# Mutating a nanobody against IscA

The target is the Fe-S cluster assembly iron-binding protein IscA from Actinomycetes, or possibly one domain of it: MLTIEPAAARAIVDLVASEGAAPEGGLRVQALAGSSPEQPMVTVSVSPSATEIDTVFVDEDTAARVFVDQATADVVDGRTLSLEEREPPRFAVR

The binder is a 120-residue nanobody that starts as: QVQLQESGGGLVQAGGSLRLSCAASGSLFGVLAMGWYRQAPGKQRELVAAIPYYLVDAYANSVKGRFTISRDNAANTVYLQMNSLKPEDTAVYYCNVLKLLRDPDRYDYWGQGTQVTVSS

A model of the two together, with the target as the first chain:
């Protein structure tokens, strides 16, 4: 299970809308080669829809969506998707 | 297609610093998620640092706190600042597009790399 923090959920909705992927789009999180549950390393992108094999996490307050494949689901299980208040703001998996 | 050239390697004493550069040519540099990899003799190539597009930079546990990845899109260049170098950091360092766990052979094009040698 991947937890989506409120700030990250709002940022996902905004990013999806700015990329023209609303309302069914979401943030795709993909594990990098060499990552593991002990050392999760990921990249993110905007995707206009989930695929049939995706696990979809939905934030109940915002309807923000996060799409992961099975390999990524195993890597990020028990982790939290957060937004770091940097310039510019950036996502983190903790 | 993006072409990548690594530079900045050399011989340095343990505890020293080096800054690697990855110069890119081609139209897609600013949208690509990039990383630094290294390969020591007799070992598999491993991801050392990653600079994704919308995500905080990521590091292998062995280099956290010592290495910093950065990007200058105007110069089409990715950097790796390596501080507090150890002999076990000795390797050829390569930059490339980030390789996904599920599809690791996508964009399997590697440059010559740049040799980093850390003496004790």

Residues are numbered sequentially along each chain, without an antibody scheme. The nanobody's CDR2 loop meets a largely hydrophobic target patch around Leu15, Val42, Thr43, Val44 and Phe91. CDR3 lies along target residues Gln30 to Ala33, while framework Leu47 rests on target Leu32 and Met41.

All structures and changes in binding here come from computation, not experiment. Each mutant is compared with the parent sequence, the best design up to that point.

## K99N and L100I

In CDR3, Lys99 forms a backbone hydrogen bond with target Ala33, and Leu100 lies against target Gln30. What happens when they become asparagine and isoleucine?

Result: The pair is predicted to be strongly deleterious, and no reliable pose emerges. Isoleucine branches close to the backbone and may disturb the loop, but neither mutation is tested alone.

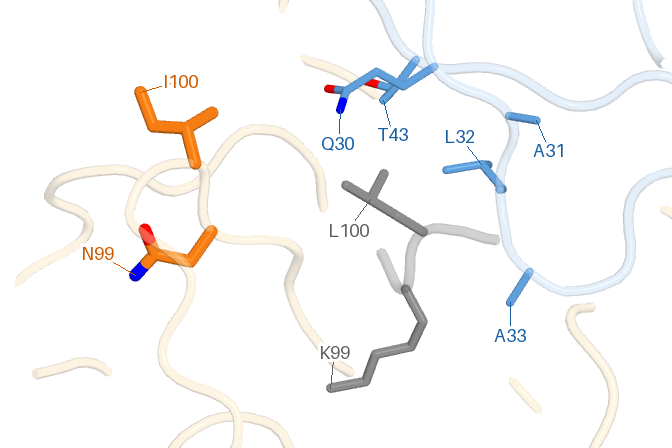
K99N and L100I on the parent's pose near target Gln30 and Ala33, with old side chains gray, new ones orange and target residues blue. Dashes in these pictures mark polar contacts in a single prediction; only those that persist from model to model count as bonds in the text.

## Y54D

CDR2 Tyr54 touches target Leu15, Val44 and Phe91, and its backbone hydrogen-bonds to that of Phe91. Can aspartate take its place?

Result: The mutant scores below the parent sequence, with an uncertain pose. A short, acidic side chain probably covers this hydrophobic patch poorly and may repel nearby target Glu19.

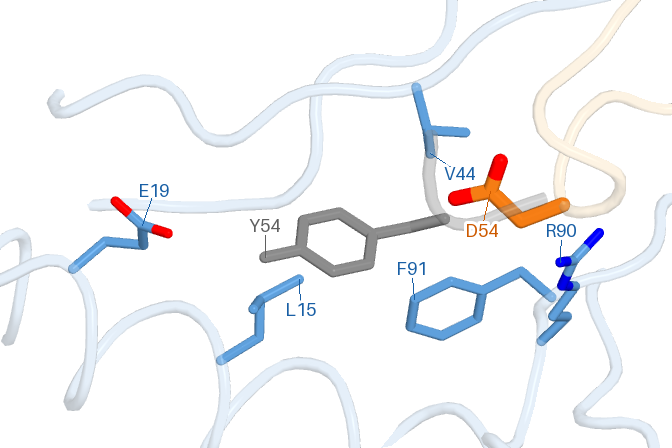
Y54D on the parent's pose, beside target Leu15, Glu19 and Phe91.

## Y107E

CDR3 Tyr107 has no lasting contact with the target. Does a glutamate here matter?

Result: Y107E is predicted to be beneficial and joins the parent sequence. Glu107 makes no steady contact either, and framework Asn61 leaves target Gln39, so the contacts do not explain the gain.

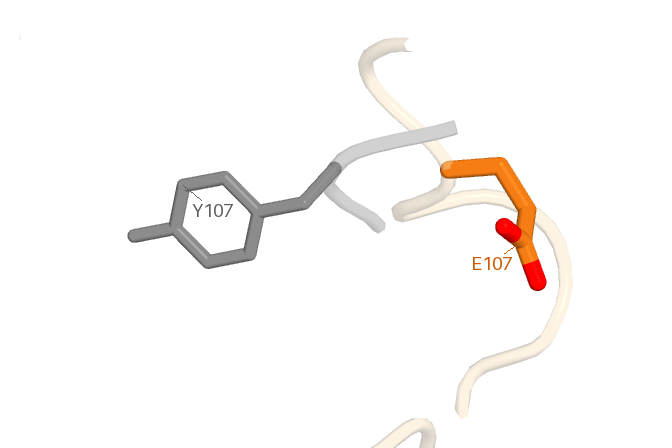
Y107E, with no target residue near enough to draw.

## Y54R, L55R, V56L and L101T

Binder Tyr54 now also hydrogen-bonds to target Glu19. Its neighbour Leu55 covers target Val42, Thr43, Val44 and Phe91, and Val56 pairs with the Phe91 backbone while touching target Glu84, Arg86 and Ala92. CDR3 Leu101 meets target Ala31 and Ala33. How does replacing all four fare?

Result: Binding is predicted to weaken greatly, and the binder cannot be placed with confidence. Burying a charge at position 55 is a plausible cause, though not an isolated one.

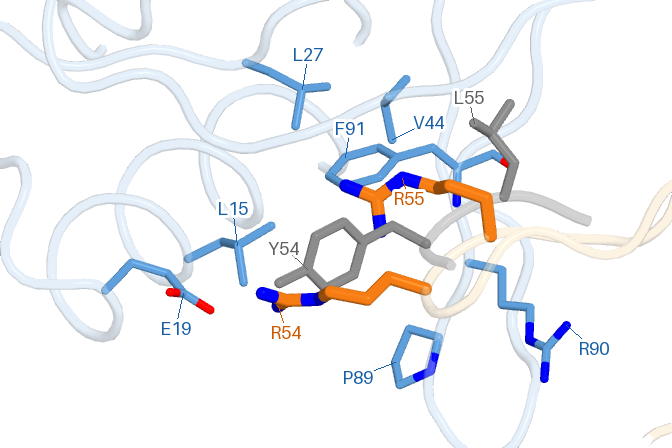
Y54R and L55R on the parent's pose, near target Glu19, Val44 and Phe91.

## D57L

CDR2 Asp57 forms a salt bridge with target Arg90 in the starting design, but has no steady partner in the parent sequence. What does leucine do here?

Result: This mutant is expected to be a weaker binder. Leu57 finds no stable contact, and binder Tyr54 stops packing against target Phe91, although binder Asn61 and Arg102 regain target Gln39 and Asp69. Leucine may simply add exposed hydrophobic surface.

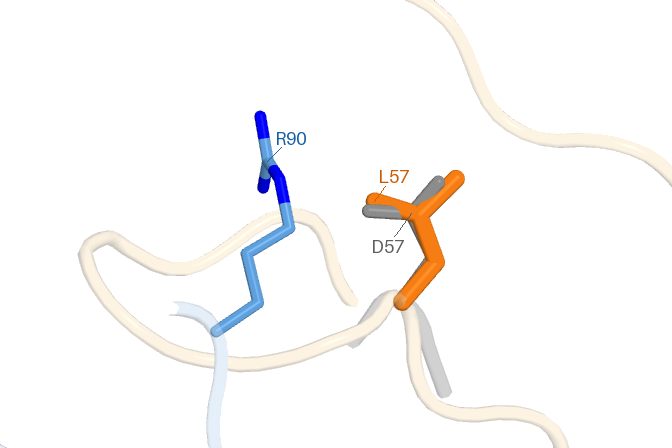
D57L beside target Arg90.

## F29S, D103G, E107K and D108P

Phe29 in CDR1 and Asp103, Glu107 and Asp108 in CDR3 all lack steady target contacts. What follows from changing them together?

Result: The mutant scores far below the parent sequence and has no dependable pose. Glycine, proline and the loss of negative charge could reshape CDR3, but direct contacts offer no explanation.

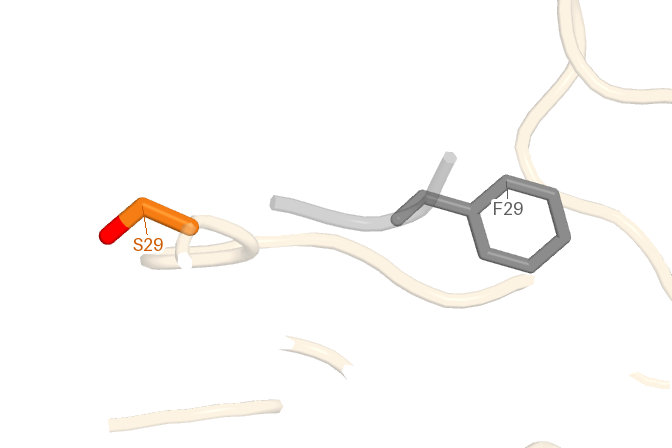
F29S on the parent's pose, with no target residue in drawing range.

## Y54R

Binder Tyr54 lies on target Leu15, Val44 and Phe91 and hydrogen-bonds to Glu19. How does arginine compare when it is the only mutation?

Result: Y54R is predicted to be roughly neutral, and the parent sequence stays. Arg54 retains the packing and backbone bond with target Phe91, while binder Tyr53 takes over target Glu19 and Val44. Unlike aspartate, arginine has a long hydrocarbon stem that may partly replace the ring.

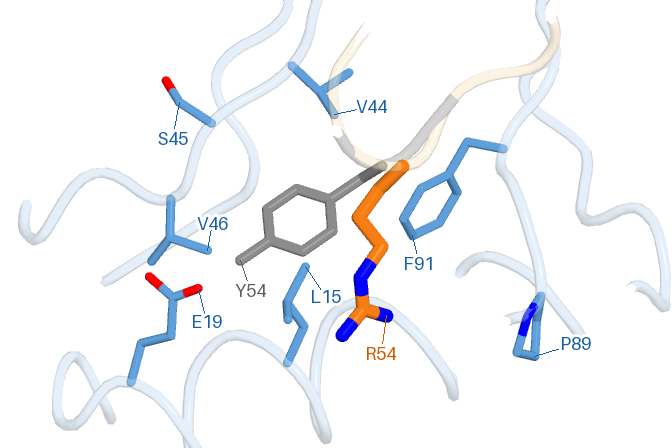
Y54R among target Leu15, Glu19, Val44 and Phe91.

## Y54G, L55P, V56A and L100V

Binder residues 54 to 56 cover the patch around target Phe91 and bond to its backbone, while binder Leu100 touches target Gln30. What is the effect of smaller residues at all four?

Result: A much weaker binder is expected, with no clear pose. These residues offer less packing surface, and glycine and proline may upset the backbone pairing.

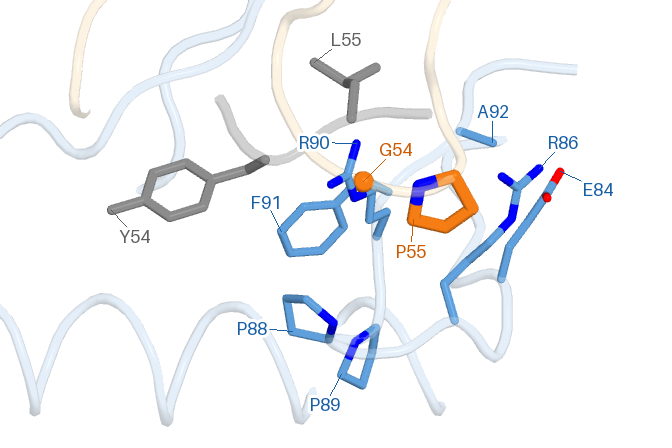
Y54G and L55P on the parent's pose, near target Arg90, Phe91 and Ala92.

## L98V

CDR3 Leu98 rests against target Leu32. Valine is also hydrophobic but one carbon smaller, so does the swap register?

Result: L98V is predicted to be strongly deleterious, leaving the pose in doubt. This arrangement may need leucine's reach, or valine's branching may alter the base of the loop.

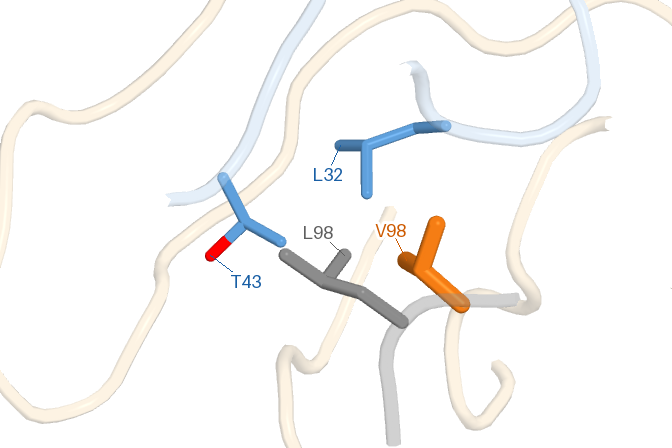
L98V beside target Leu32 and Thr43.

## P52Y, L55I, L100F and R102V

Binder Pro52 grazes target Val42, Thr43 and Arg90, and binder Arg102 grazes target Asp69 and Ala71. The binder's Leu55 sits on the hydrophobic patch and its Leu100 on target Gln30. How do two aromatic and two branched replacements fare?

Result: They are predicted to weaken binding sharply, and no convincing pose is found. The rings might crowd the interface, but the individual effects cannot be separated.

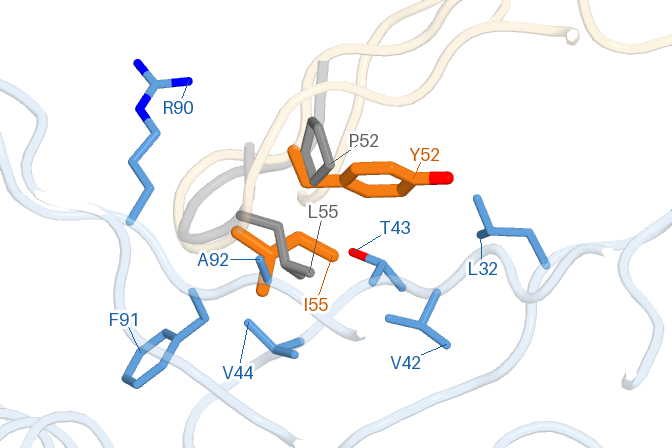
P52Y and L55I on the parent's pose, near target Val42, Thr43 and Phe91.

## Y59L

CDR2 Tyr59 only brushes target Gln39. What if leucine replaces it?

Result: The mutant scores far below the parent sequence, with no trustworthy pose. So light a contact hardly explains the loss; the ring may instead support the nanobody's own structure.

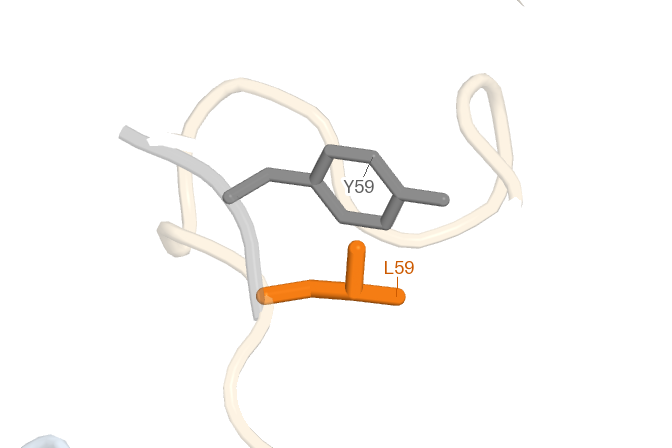
Y59L, with no target residue close enough to show.

## Y54G, A58S, L98V and R106P

Binder Tyr54 covers the hydrophobic patch and Leu98 touches target Leu32, whereas binder Ala58 and Arg106 have no steady partners. What does this combination do?

Result: It is predicted to be highly deleterious, and the pose shifts. Binder Ser58 gains target Met41 and a hydrogen bond to the Val42 backbone, and Val98 still reaches target Leu32. However, binder Gly54 only skims target Val44, and Leu55 loses target residues 42 to 44. That lost packing probably contributes, as may L98V, which scores poorly alone.

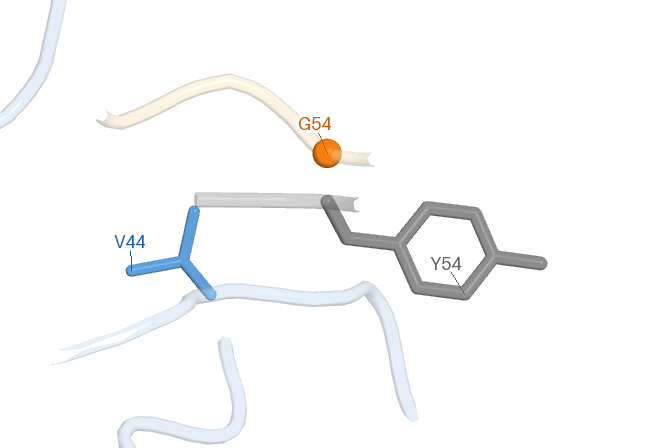
Y54G near target Val44, with the old binder laid onto the new pose.

## Y54G, D57P, R102G and R106P

Of these binder residues, Tyr54 is closely engaged around target Phe91, Arg102 brushes target Asp69 and Ala71, and Asp57 and Arg106 hold no steady contact. How do glycines and prolines fare here?

Result: Binding is predicted to be far weaker, and the pose is unresolved. Losing the ring at position 54 and altering both loops' flexibility could each play a part.

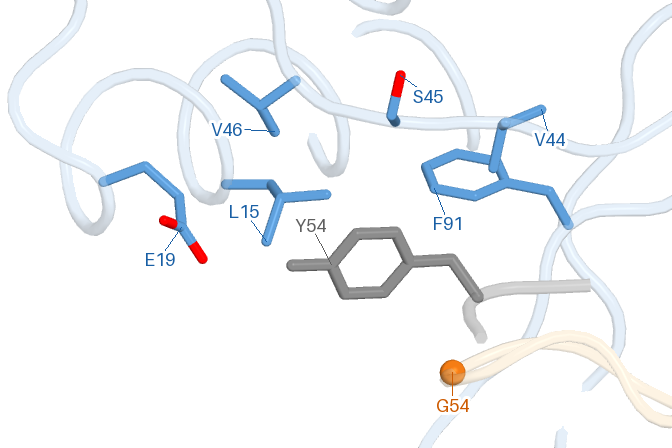
Y54G on the parent's pose, near target Leu15, Val44 and Phe91.

## Y54E, L55F, L100F and R102Y

Binder Tyr54 and Leu55 share the hydrophobic patch, Leu100 meets target Gln30, and Arg102 skims target Asp69. What comes of one acid and three aromatic residues?

Result: The mutant is expected to be a much weaker binder and has no settled pose. Glu54 may repel target Glu19, as suggested for aspartate, and the added rings may fit poorly.

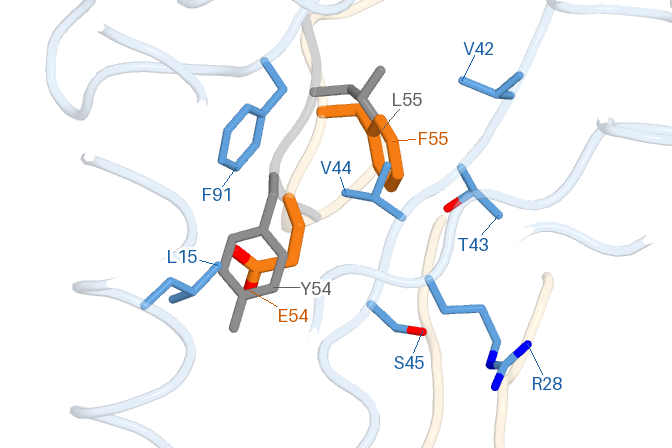
Y54E and L55F on the parent's pose, near target Leu15, Val44 and Phe91.

## F29S, Y54R, D57P and L100K

Binder Phe29 and Asp57 lack steady contacts. The binder's Tyr54 meets target Leu15, Glu19, Val44 and Phe91, and its Leu100 lies on target Gln30. What happens when all four change?

Result: The combination is predicted to strengthen binding greatly and becomes the parent sequence. In a shifted pose, Arg54 lies on target Leu15 and Pro89 and keeps the Phe91 backbone bond. Lys100 grazes target Ser45 and Val46, while Ser29 and Pro57 have no steady partners.

Binder Leu32 now touches target Thr43, and framework Tyr37 packs against target Ala33 and hydrogen-bonds to its backbone. Binder Leu98 loosens from target Leu32, and CDR3 residues 99 and 101 lose their backbone bonds to the target. The gain probably reflects this rearrangement, and no single mutation can be credited.

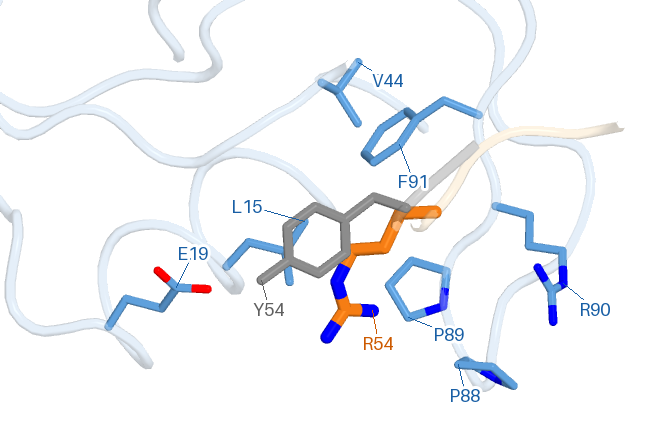
Y54R among target Leu15, Glu19, Pro89 and Phe91.

## Y53T and L98V

CDR2 Tyr53 lightly touches target Val44, and CDR3 Leu98 lightly touches target Leu32 and Thr43. What do threonine and valine bring?

Result: The mutant scores above the parent sequence, and both mutations are kept. Thr53 and Val98 still only graze the target. Elsewhere, binder Arg54 trades target Pro89 for a salt bridge with Glu19, binder Arg106 hydrogen-bonds to the target Gln30 backbone, and binder Leu55 loses target Val42.

The smaller residues may let the loops settle differently. L98V alone scores poorly in the earlier parent, so either the shifted pose or Y53T may account for its being tolerated here.

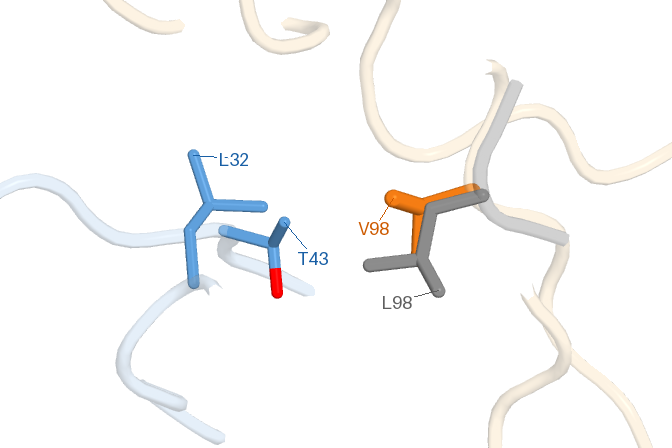
L98V next to target Leu32 and Thr43.

## The resulting design

The best design carries F29S, Y53T, Y54R, D57P, L98V, L100K and Y107E. It is predicted to bind far better than the start, with a confidently modelled interface.

Its sequence is: QVQLQESGGGLVQAGGSLRLSCAASGSLSGVLAMGWYRQAPGKQRELVAAIPTRLVPAYANSVKGRFTISRDNAANTVYLQMNSLKPEDTAVYYCNVVKKLRDPDREDYWGQGTQVTVSS

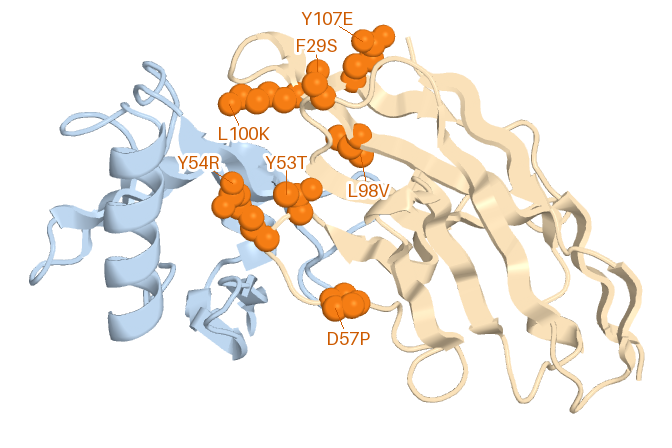
The final complex, with the target pale blue, the binder pale orange and side chains that differ from the start as orange spheres.

## What IscA wants from a binder

The predictions favor a CDR2 whose backbone pairs with target Phe91 through positions 54 and 56. Position 54 suits a long side chain with a polar tip, tyrosine or arginine, that covers target Leu15 and reaches Glu19. Hydrophobic Leu55 and Val56 complete this anchor, although their replacements appear only in combinations.

Around it, binder Leu47 and Ala58 cover target Met41, binder Tyr37 meets target Ala33, and binder Leu32 meets target Thr43. In the final pose, CDR3 contributes mostly polar contacts: Lys100 and Arg106 hydrogen-bond to the target backbone, and Asp103 forms a salt bridge with target Arg28, against which Pro104 also packs.

The predictions disfavor an acid at binder position 54, leucine at 57 or 59 and, less certainly, glycine at 54 or replacement of Leu55. Valine at 98 depends on its context, so it is best avoided while Leu98 packs firmly against target Leu32.